Client: The target is phosphomevalonate dehydratase, or possibly one domain of it: MNVQVIVKGKTKGALLVSRNPINFLGGIDKKTGLVRDENHDLFGKSIANKILVFPFGVGSSVGAYTIYSLKYNKRAPLAMICLKADITTASGCAISNIPLVVVPKRDYESLKDGSKVSLDAIKGNIL

The starting minibinder is: NYEKELAKKFNKLLKKKDKDHKKMEDGGDEETKLQKEFLKKIVKARFKYFEAQIEKNKITEENIKELAEQLYEEYKEIIKYFLKKIEKKQ

Folding the sequences together gives this model.
Amino acid sequence: MNVQVIVKGKTKGALLVSRNPINFLGGIDKKTGLVRDENHDLFGKSIANKILVFPFGVGSSVGAYTIYSLKYNKRAPLAMICLKADITTASGCAISNIPLVVVPKRDYESLKDGSKVSLDAIKGNIL
Amino acid sequence: NYEKELAKKFNKLLKKKDKDHKKMEDGGDEETKLQKEFLKKIVKARFKYFEAQIEKNKITEENIKELAEQLYEEYKEIIKYFLKKIEKKQ
Repeated sequence: MNVQVIVKGKTKGALLVSRNPINFLGGIDKKTGLVRDENHDLFGKSIANKILVFPFGVGSSVGAYTIYSLKYNKRAPLAMICLKADITTASGCAISNIPLVVVPKRDYESLKDGSKVSLDAIKGNIL
Repeated sequence: NYEKELAKKFNKLLKKKDKDHKKMEDGGDEETKLQKEFLKKIVKARFKYFEAQIEKNKITEENIKELAEQLYEEYKEIIKYFLKKIEKKQ
């Protein structure tokens, strides 16, 4: 599928798919990547070393520091796939060198949790 | 070109109005160093991110000023968060 590239990069890995927005500051442990928001569909799972799929980020702009800290702690996602790139998520990914792409809703809904994919955020495709 | 102008306006705001920034600059532990590095990078990334908005709205003095003020308010919130973390370690 073709995607809009926000932050360039290439990676391959397993999808971790959420249908809920992510509050990075309030909902993610910056040292482990564990989802701590008990009301989130990913609660109890780690986003570390996954290709994280979610609609968009919410919450404080400090969430970009959470993303940056995750990368520093080697617990960041391999990449992110979103419906829209909110400024906090995009900024955090840019400074952390985490590939970030935006996909249309139809393509977003076709992404299956646990599937292994190759993300090319240079050419703008997912295989 | 407009990225340099935006940076100048933001730095002017930072120098004049942000006592919390001065307090942050005096810290020296490893967490504070990571926070300072983050602040430098996030400001630069936000300058690059505004490029499409400026193209959409044409480059004007008001656009640059408005974007600098938005960046400054975000920066203040981040610094307040970092200062709270430093106080807890003491």

Consultant: All the structures and outcomes here come from computation, not from experiment.

Client: What do the binder mutations Phe38→Ser and Phe82→Trp do?

Consultant: They are predicted to be strongly deleterious. Phe38, on binder helix 2, nestles among target Ala64, Tyr65, Tyr68 and Ile95, while Phe82, on helix 3, meets the same Tyr65. The mutant cannot be placed reliably, perhaps because little serine leaves that hydrophobic patch uncovered.

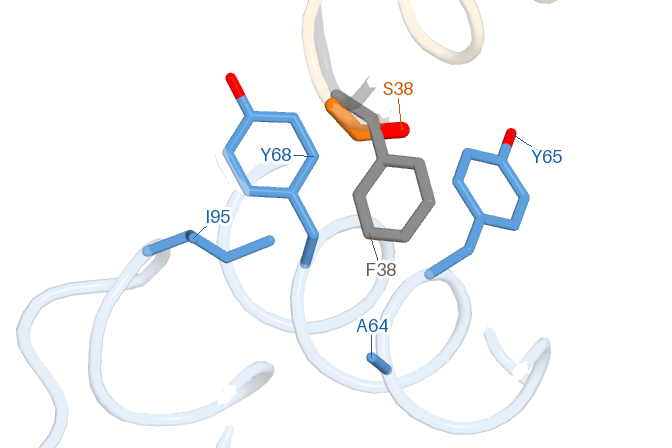
Phe38→Ser, old side chain gray and new orange, with target Ala64, Tyr65, Tyr68 and Ile95 in blue. These views use one predicted model apiece and draw its polar contacts as dashes; a bond that most other predictions lack is treated as absent in the text.

Client: What about Phe38→Tyr, Arg46→Ala and Glu77→Met?

Consultant: Expect a much weaker binder, with no dependable binding geometry. Originally Arg46 touches target Ile87, and Glu77 hydrogen-bonds to target Ser60. Both contacts are at risk, and tyrosine may push a hydroxyl into greasy surroundings.

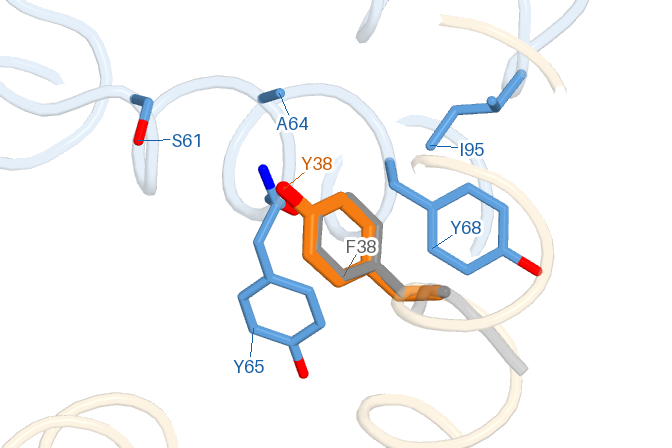
Phe38→Tyr beside target Ala64, Tyr65, Tyr68 and Ile95.

Client: And Phe38→Leu, Arg46→Glu and Glu74→Ser?

Consultant: The modelled interface deteriorates sharply, leaving no trustworthy placement. Leucine is hydrophobic but lacks a flat ring for the target's tyrosines. The other mutations alter residues touching target Ile87 and Ser61, so they may share the blame.

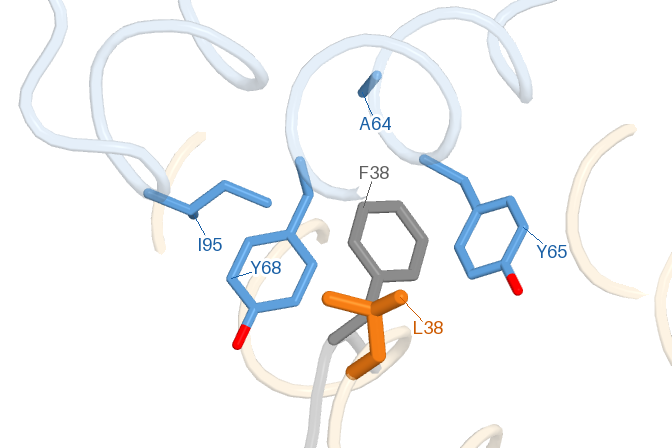
Phe38→Leu near target Tyr65, Tyr68 and Ile95.

Client: How do Glu31→Ala, Arg46→Ile and Tyr49→Ser fare?

Consultant: They are predicted to be highly deleterious, and the complex becomes uncertain. Alanine cannot make Glu31's hydrogen bond to target Tyr65. Tyr49 has no consistent target contact, but might support the binder's fold.

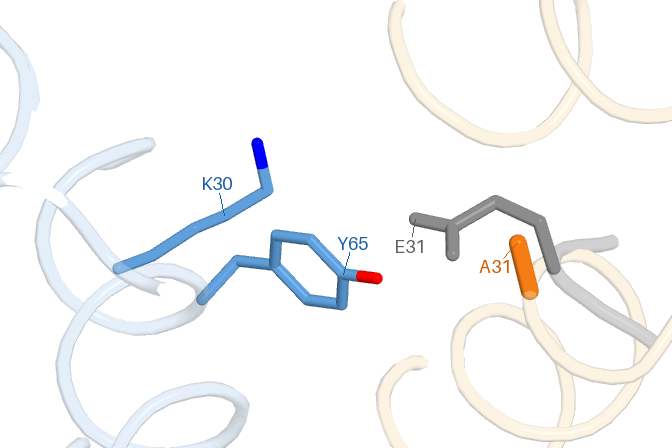
Glu31→Ala with target Lys30 and Tyr65.

Client: What about Glu37→Gln, Ile42→Gln and Glu77→Lys?

Consultant: A weaker binder is expected. Gln37 still lies against target Tyr68 but loses the hydrogen bond, and Lys77 gives up the bond to target Ser60. Ile42 sits against target Ser91 and Ile95, whereas polar Gln42 only grazes the latter.

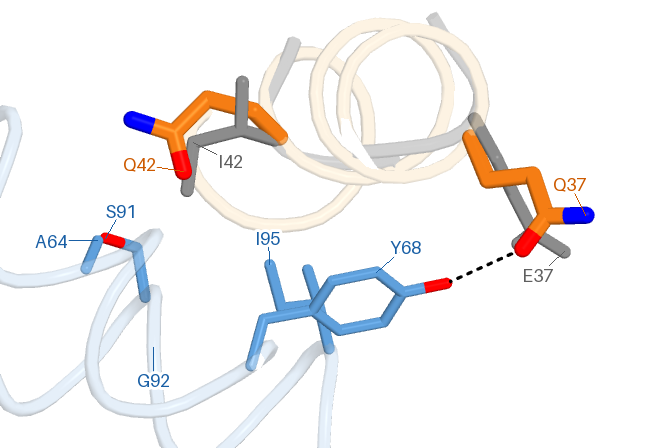
Ile42→Gln and Glu37→Gln near target Tyr68, Ser91 and Ile95.

Client: And Phe38→His, Ile42→Thr and Arg46→Tyr?

Consultant: The modelled interface deteriorates severely, with no credible docking. Phe38 and Ile42 both cover target Ile95, which their smaller, more polar replacements probably suit poorly.

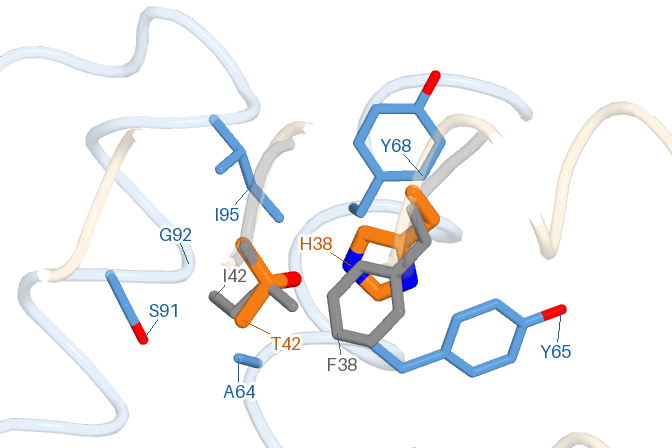
Phe38→His and Ile42→Thr beside target Tyr65, Tyr68, Ser91 and Ile95.

Client: What comes of Ala45→Phe, Arg46→Tyr and Ile54→Val?

Consultant: The modelled interface improves greatly, making this the best design so far. On helix 2, Ala45 hardly reaches target Ile95, but Phe45 spreads over target Ile87, Ala90, Ser91 and Ala94, plausibly filling unused space. Position 46 trades target Ile87 for a faint touch of Ser61, and Val54 stays off the interface. Binder Tyr49 now meets target Ile87, and Glu74's backbone bonds to target Ser61. No mutation's contribution is isolated.

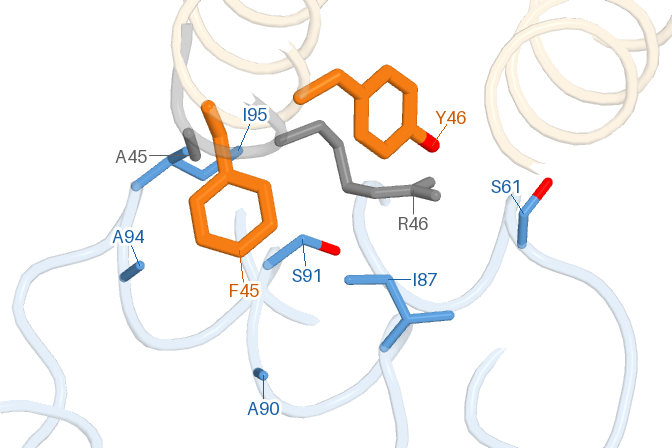
Ala45→Phe and Arg46→Tyr with target Ser61, Ile87, Ala90, Ser91 and Ala94.

Client: Building on that, what about Ile42→Thr, Thr60→Ser and Glu74→Lys?

Consultant: They are predicted to be neutral and are not kept. Lys74 adds contact with target Ile87, while Thr42 loses target Ser91 and only brushes Ile95, so gain and loss may cancel. The binder's Ser60 lies in a loop, off the interface.

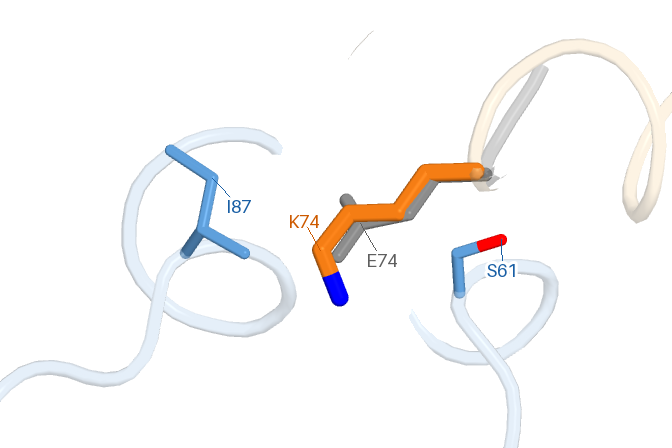
Glu74→Lys beside target Ser61 and Ile87.

Client: And Lys17→Tyr with Glu74→Lys?

Consultant: This pair is predicted to be beneficial and is carried forward. Lys74 keeps the backbone bond to target Ser61 and reaches Ile87, probably through its long hydrocarbon stem. This time Ile42 is intact, although Tyr17, on helix 1 without target contact, could also contribute.

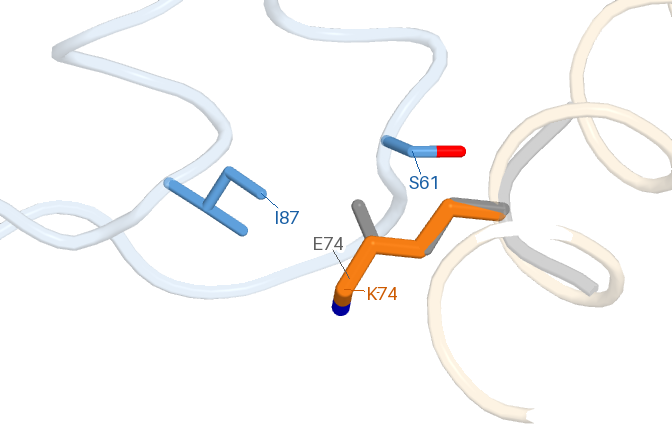
Glu74→Lys with target Ser61 and Ile87.

Client: How about Phe38→Met, Tyr46→Lys and Leu71→Ser?

Consultant: Expect a far weaker binder than the best design so far, with no reliable placement. Flexible methionine may be a poor substitute for the ring. The step also removes Tyr46, now resting against target Ile87, and Leu71, which skims it.

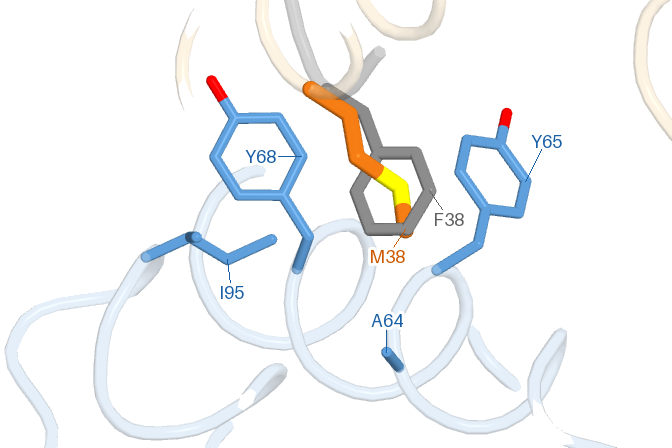
Phe38→Met among target Ala64, Tyr65, Tyr68 and Ile95.

Client: What do Glu31→Arg, Ile78→Gln and Tyr81→Phe do?

Consultant: The modelled interface deteriorates badly. Reversing Glu31's charge loses its salt bridge to target Lys30 and hydrogen bond to Tyr65. On helix 3, Gln78 lets go of target Ser61 and Val62, while Phe81 keeps target Val62 but loses Leu25.

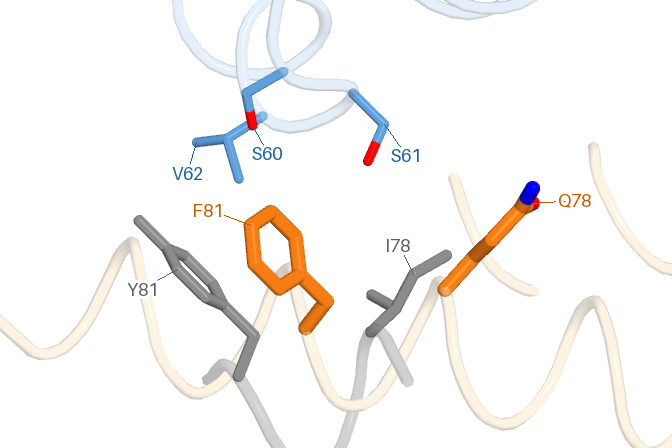
Tyr81→Phe and Ile78→Gln near target Ser60, Ser61 and Val62, with the old binder overlaid on the new pose.

Client: And Phe45→Trp with Lys74→Leu?

Consultant: The predicted effect is neutral, so neither is kept. Trp45 adds target Ile95 to the ring's contacts, but Tyr46 loses target Ile87. Leu74 preserves lysine's contacts, suggesting the charge is dispensable.

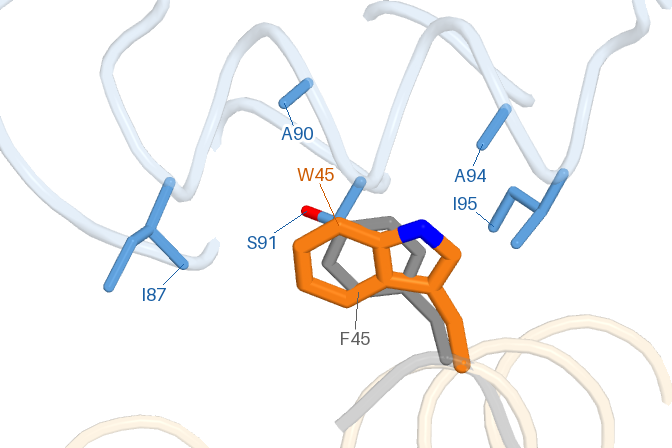
Phe45→Trp with target Ile87, Ala90, Ser91, Ala94 and Ile95.

Client: What about Phe45→Tyr with Lys74→Met?

Consultant: The modelled interface holds level, and the best design so far stands. Tyr45 covers target Ala90, Ser91 and Ala94 but drops Ile87. Met74 retains target Ser61 and Ile87. Both positions seem fairly tolerant.

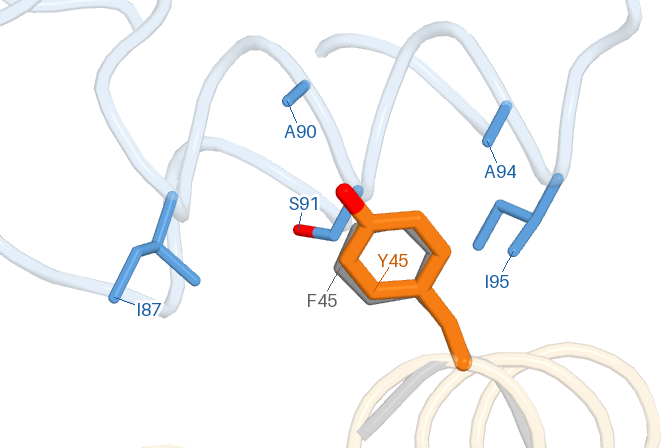
Phe45→Tyr near target Ile87, Ala90, Ser91 and Ala94.

Client: And Met24→Ala, Val43→Ala and Ile59→Leu?

Consultant: A stronger binder is expected, and all three are kept. They sit in helix 1, helix 2 and a loop, without consistent target contact before or after. Elsewhere, Ile42 regains target Ser91 and Glu77 bonds to target Ser60, so the helices may settle differently.

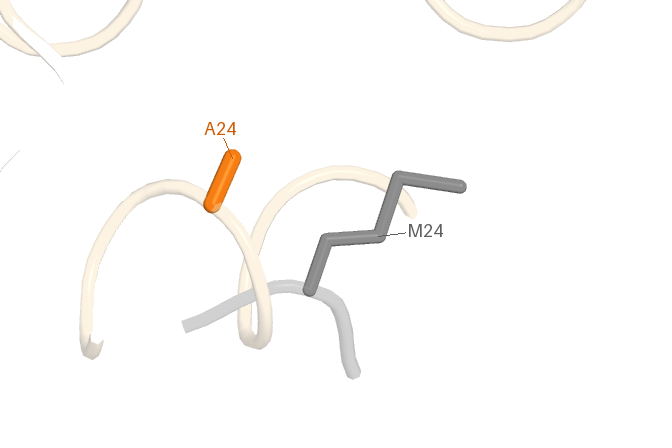
Met24→Ala, with no target residue close enough to show.

Client: How do Ala7→Leu, Ile64→Leu and Gln70→Glu fare?

Consultant: They are predicted to be deleterious. These positions in helices 1 and 3 engage the target neither before nor after, so contacts don't explain the result.

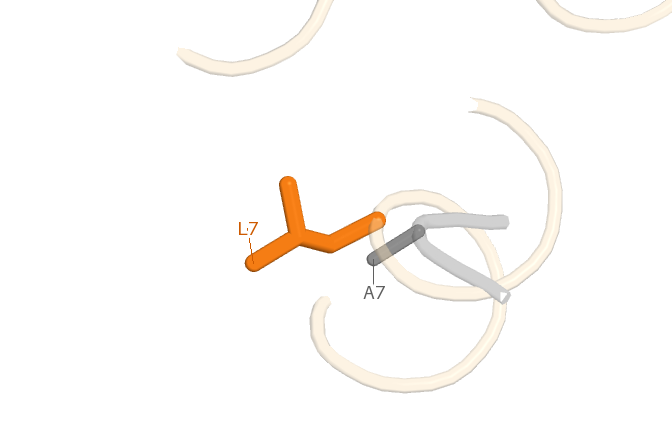
Ala7→Leu, with no target residue near enough to draw.

Client: What about Gln35→Phe, Lys41→Val and Lys74→Trp?

Consultant: The modelled interface deteriorates. Val41 still touches target Tyr68 and Ile95 but loses lysine's hydrogen bond to that tyrosine, a possible cause. Phe35 retains target Tyr65, and Trp74 retains target Ser61 and Ile87, though packing shifts at binder positions 42, 45 and 46.

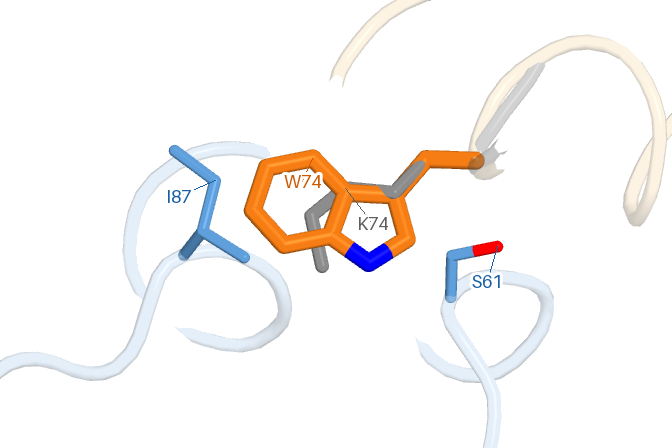
Lys74→Trp beside target Ser61 and Ile87.

Client: And Gln35→Ile, Glu37→Met and Phe82→Ile?

Consultant: This is expected to be a much weaker binder. Ile35 stays against target Tyr65, but Ile82 loses it. Met37 only grazes target Tyr68, where glutamate made a hydrogen bond. Binder Glu31 and Lys41 lose their polar links too, suggesting this whole stretch loosens.

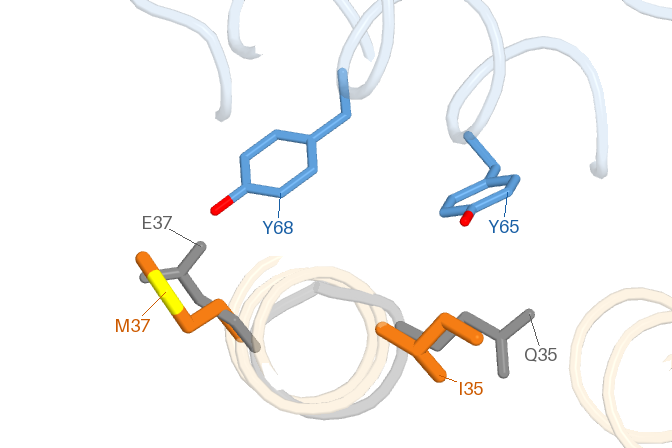
Gln35→Ile and Glu37→Met with target Tyr65 and Tyr68.

Client: What comes of Phe38→Gln, Phe45→Tyr and Glu77→Gln?

Consultant: They are predicted to be strongly deleterious. Gln38 keeps target Tyr68 and Ile95 but loses Ala64 and Tyr65. Gln77 bonds to target Ser61 but no longer Ser60. Tyr45 keeps its patch, adds target Ile87 and appears in an earlier neutral step, so the glutamines are likelier culprits.

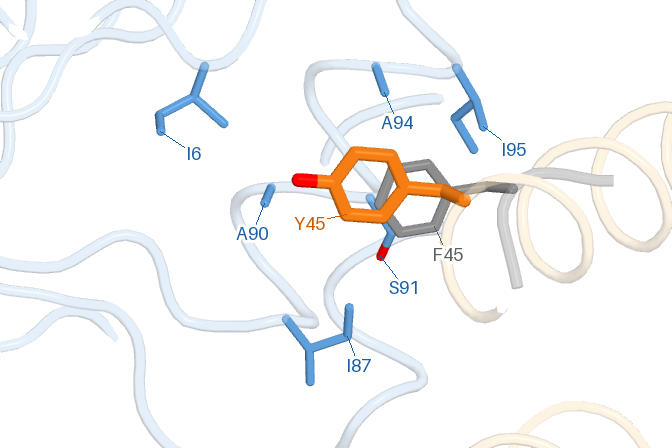
Phe45→Tyr beside target Ile87, Ala90, Ser91 and Ala94.

Client: Which design is best overall?

Consultant: The one combining Lys17→Tyr, Met24→Ala, Val43→Ala, Ala45→Phe, Arg46→Tyr, Ile54→Val, Ile59→Leu and Glu74→Lys. Its interface is confidently modelled, and it is expected to be a much stronger binder than the start.

Its sequence is: NYEKELAKKFNKLLKKYDKDHKKAEDGGDEETKLQKEFLKKIAKFYFKYFEAQVEKNKLTEENIKELAEQLYEKYKEIIKYFLKKIEKKQ

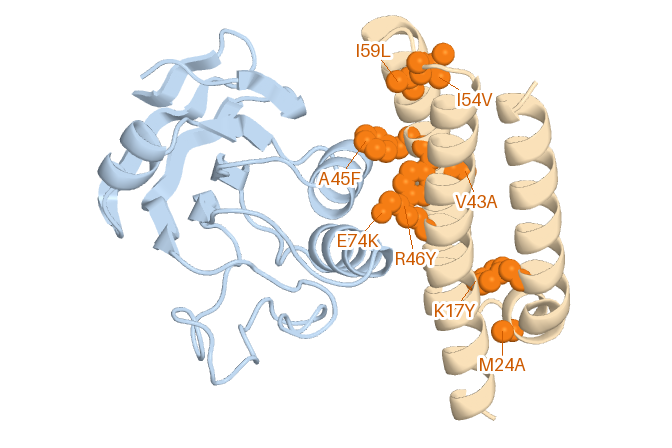
The final complex, target pale blue and binder pale orange, with side chains changed from the start as orange spheres.

Client: So what does this target want from a binder?

Consultant: The predictions favor a hydrophobic face on helix 2: Phe38 against target Ala64, Tyr65, Tyr68 and Ile95, flanked by Leu34 and Ile42, plus an aromatic ring at 45 over target Ala90, Ser91 and Ala94. Binder Tyr46, Tyr49 and a lysine, leucine or methionine at 74 can cover target Ile87. On helix 3, bulky Ile78 and Tyr81 meet target Val62, and Phe82 meets target Tyr65.

Around that face they favor polar partners: Glu31 for target Lys30 and Tyr65, Glu37 and Lys41 for target Tyr68, and Glu77 for target Ser60 and Ser61. They argue against replacing Phe38, reversing Glu31's charge, putting glutamine at 42 or 78, or sacrificing hydrogen bonds to target Tyr68. Because every step combines mutations, these single-position preferences remain inferences.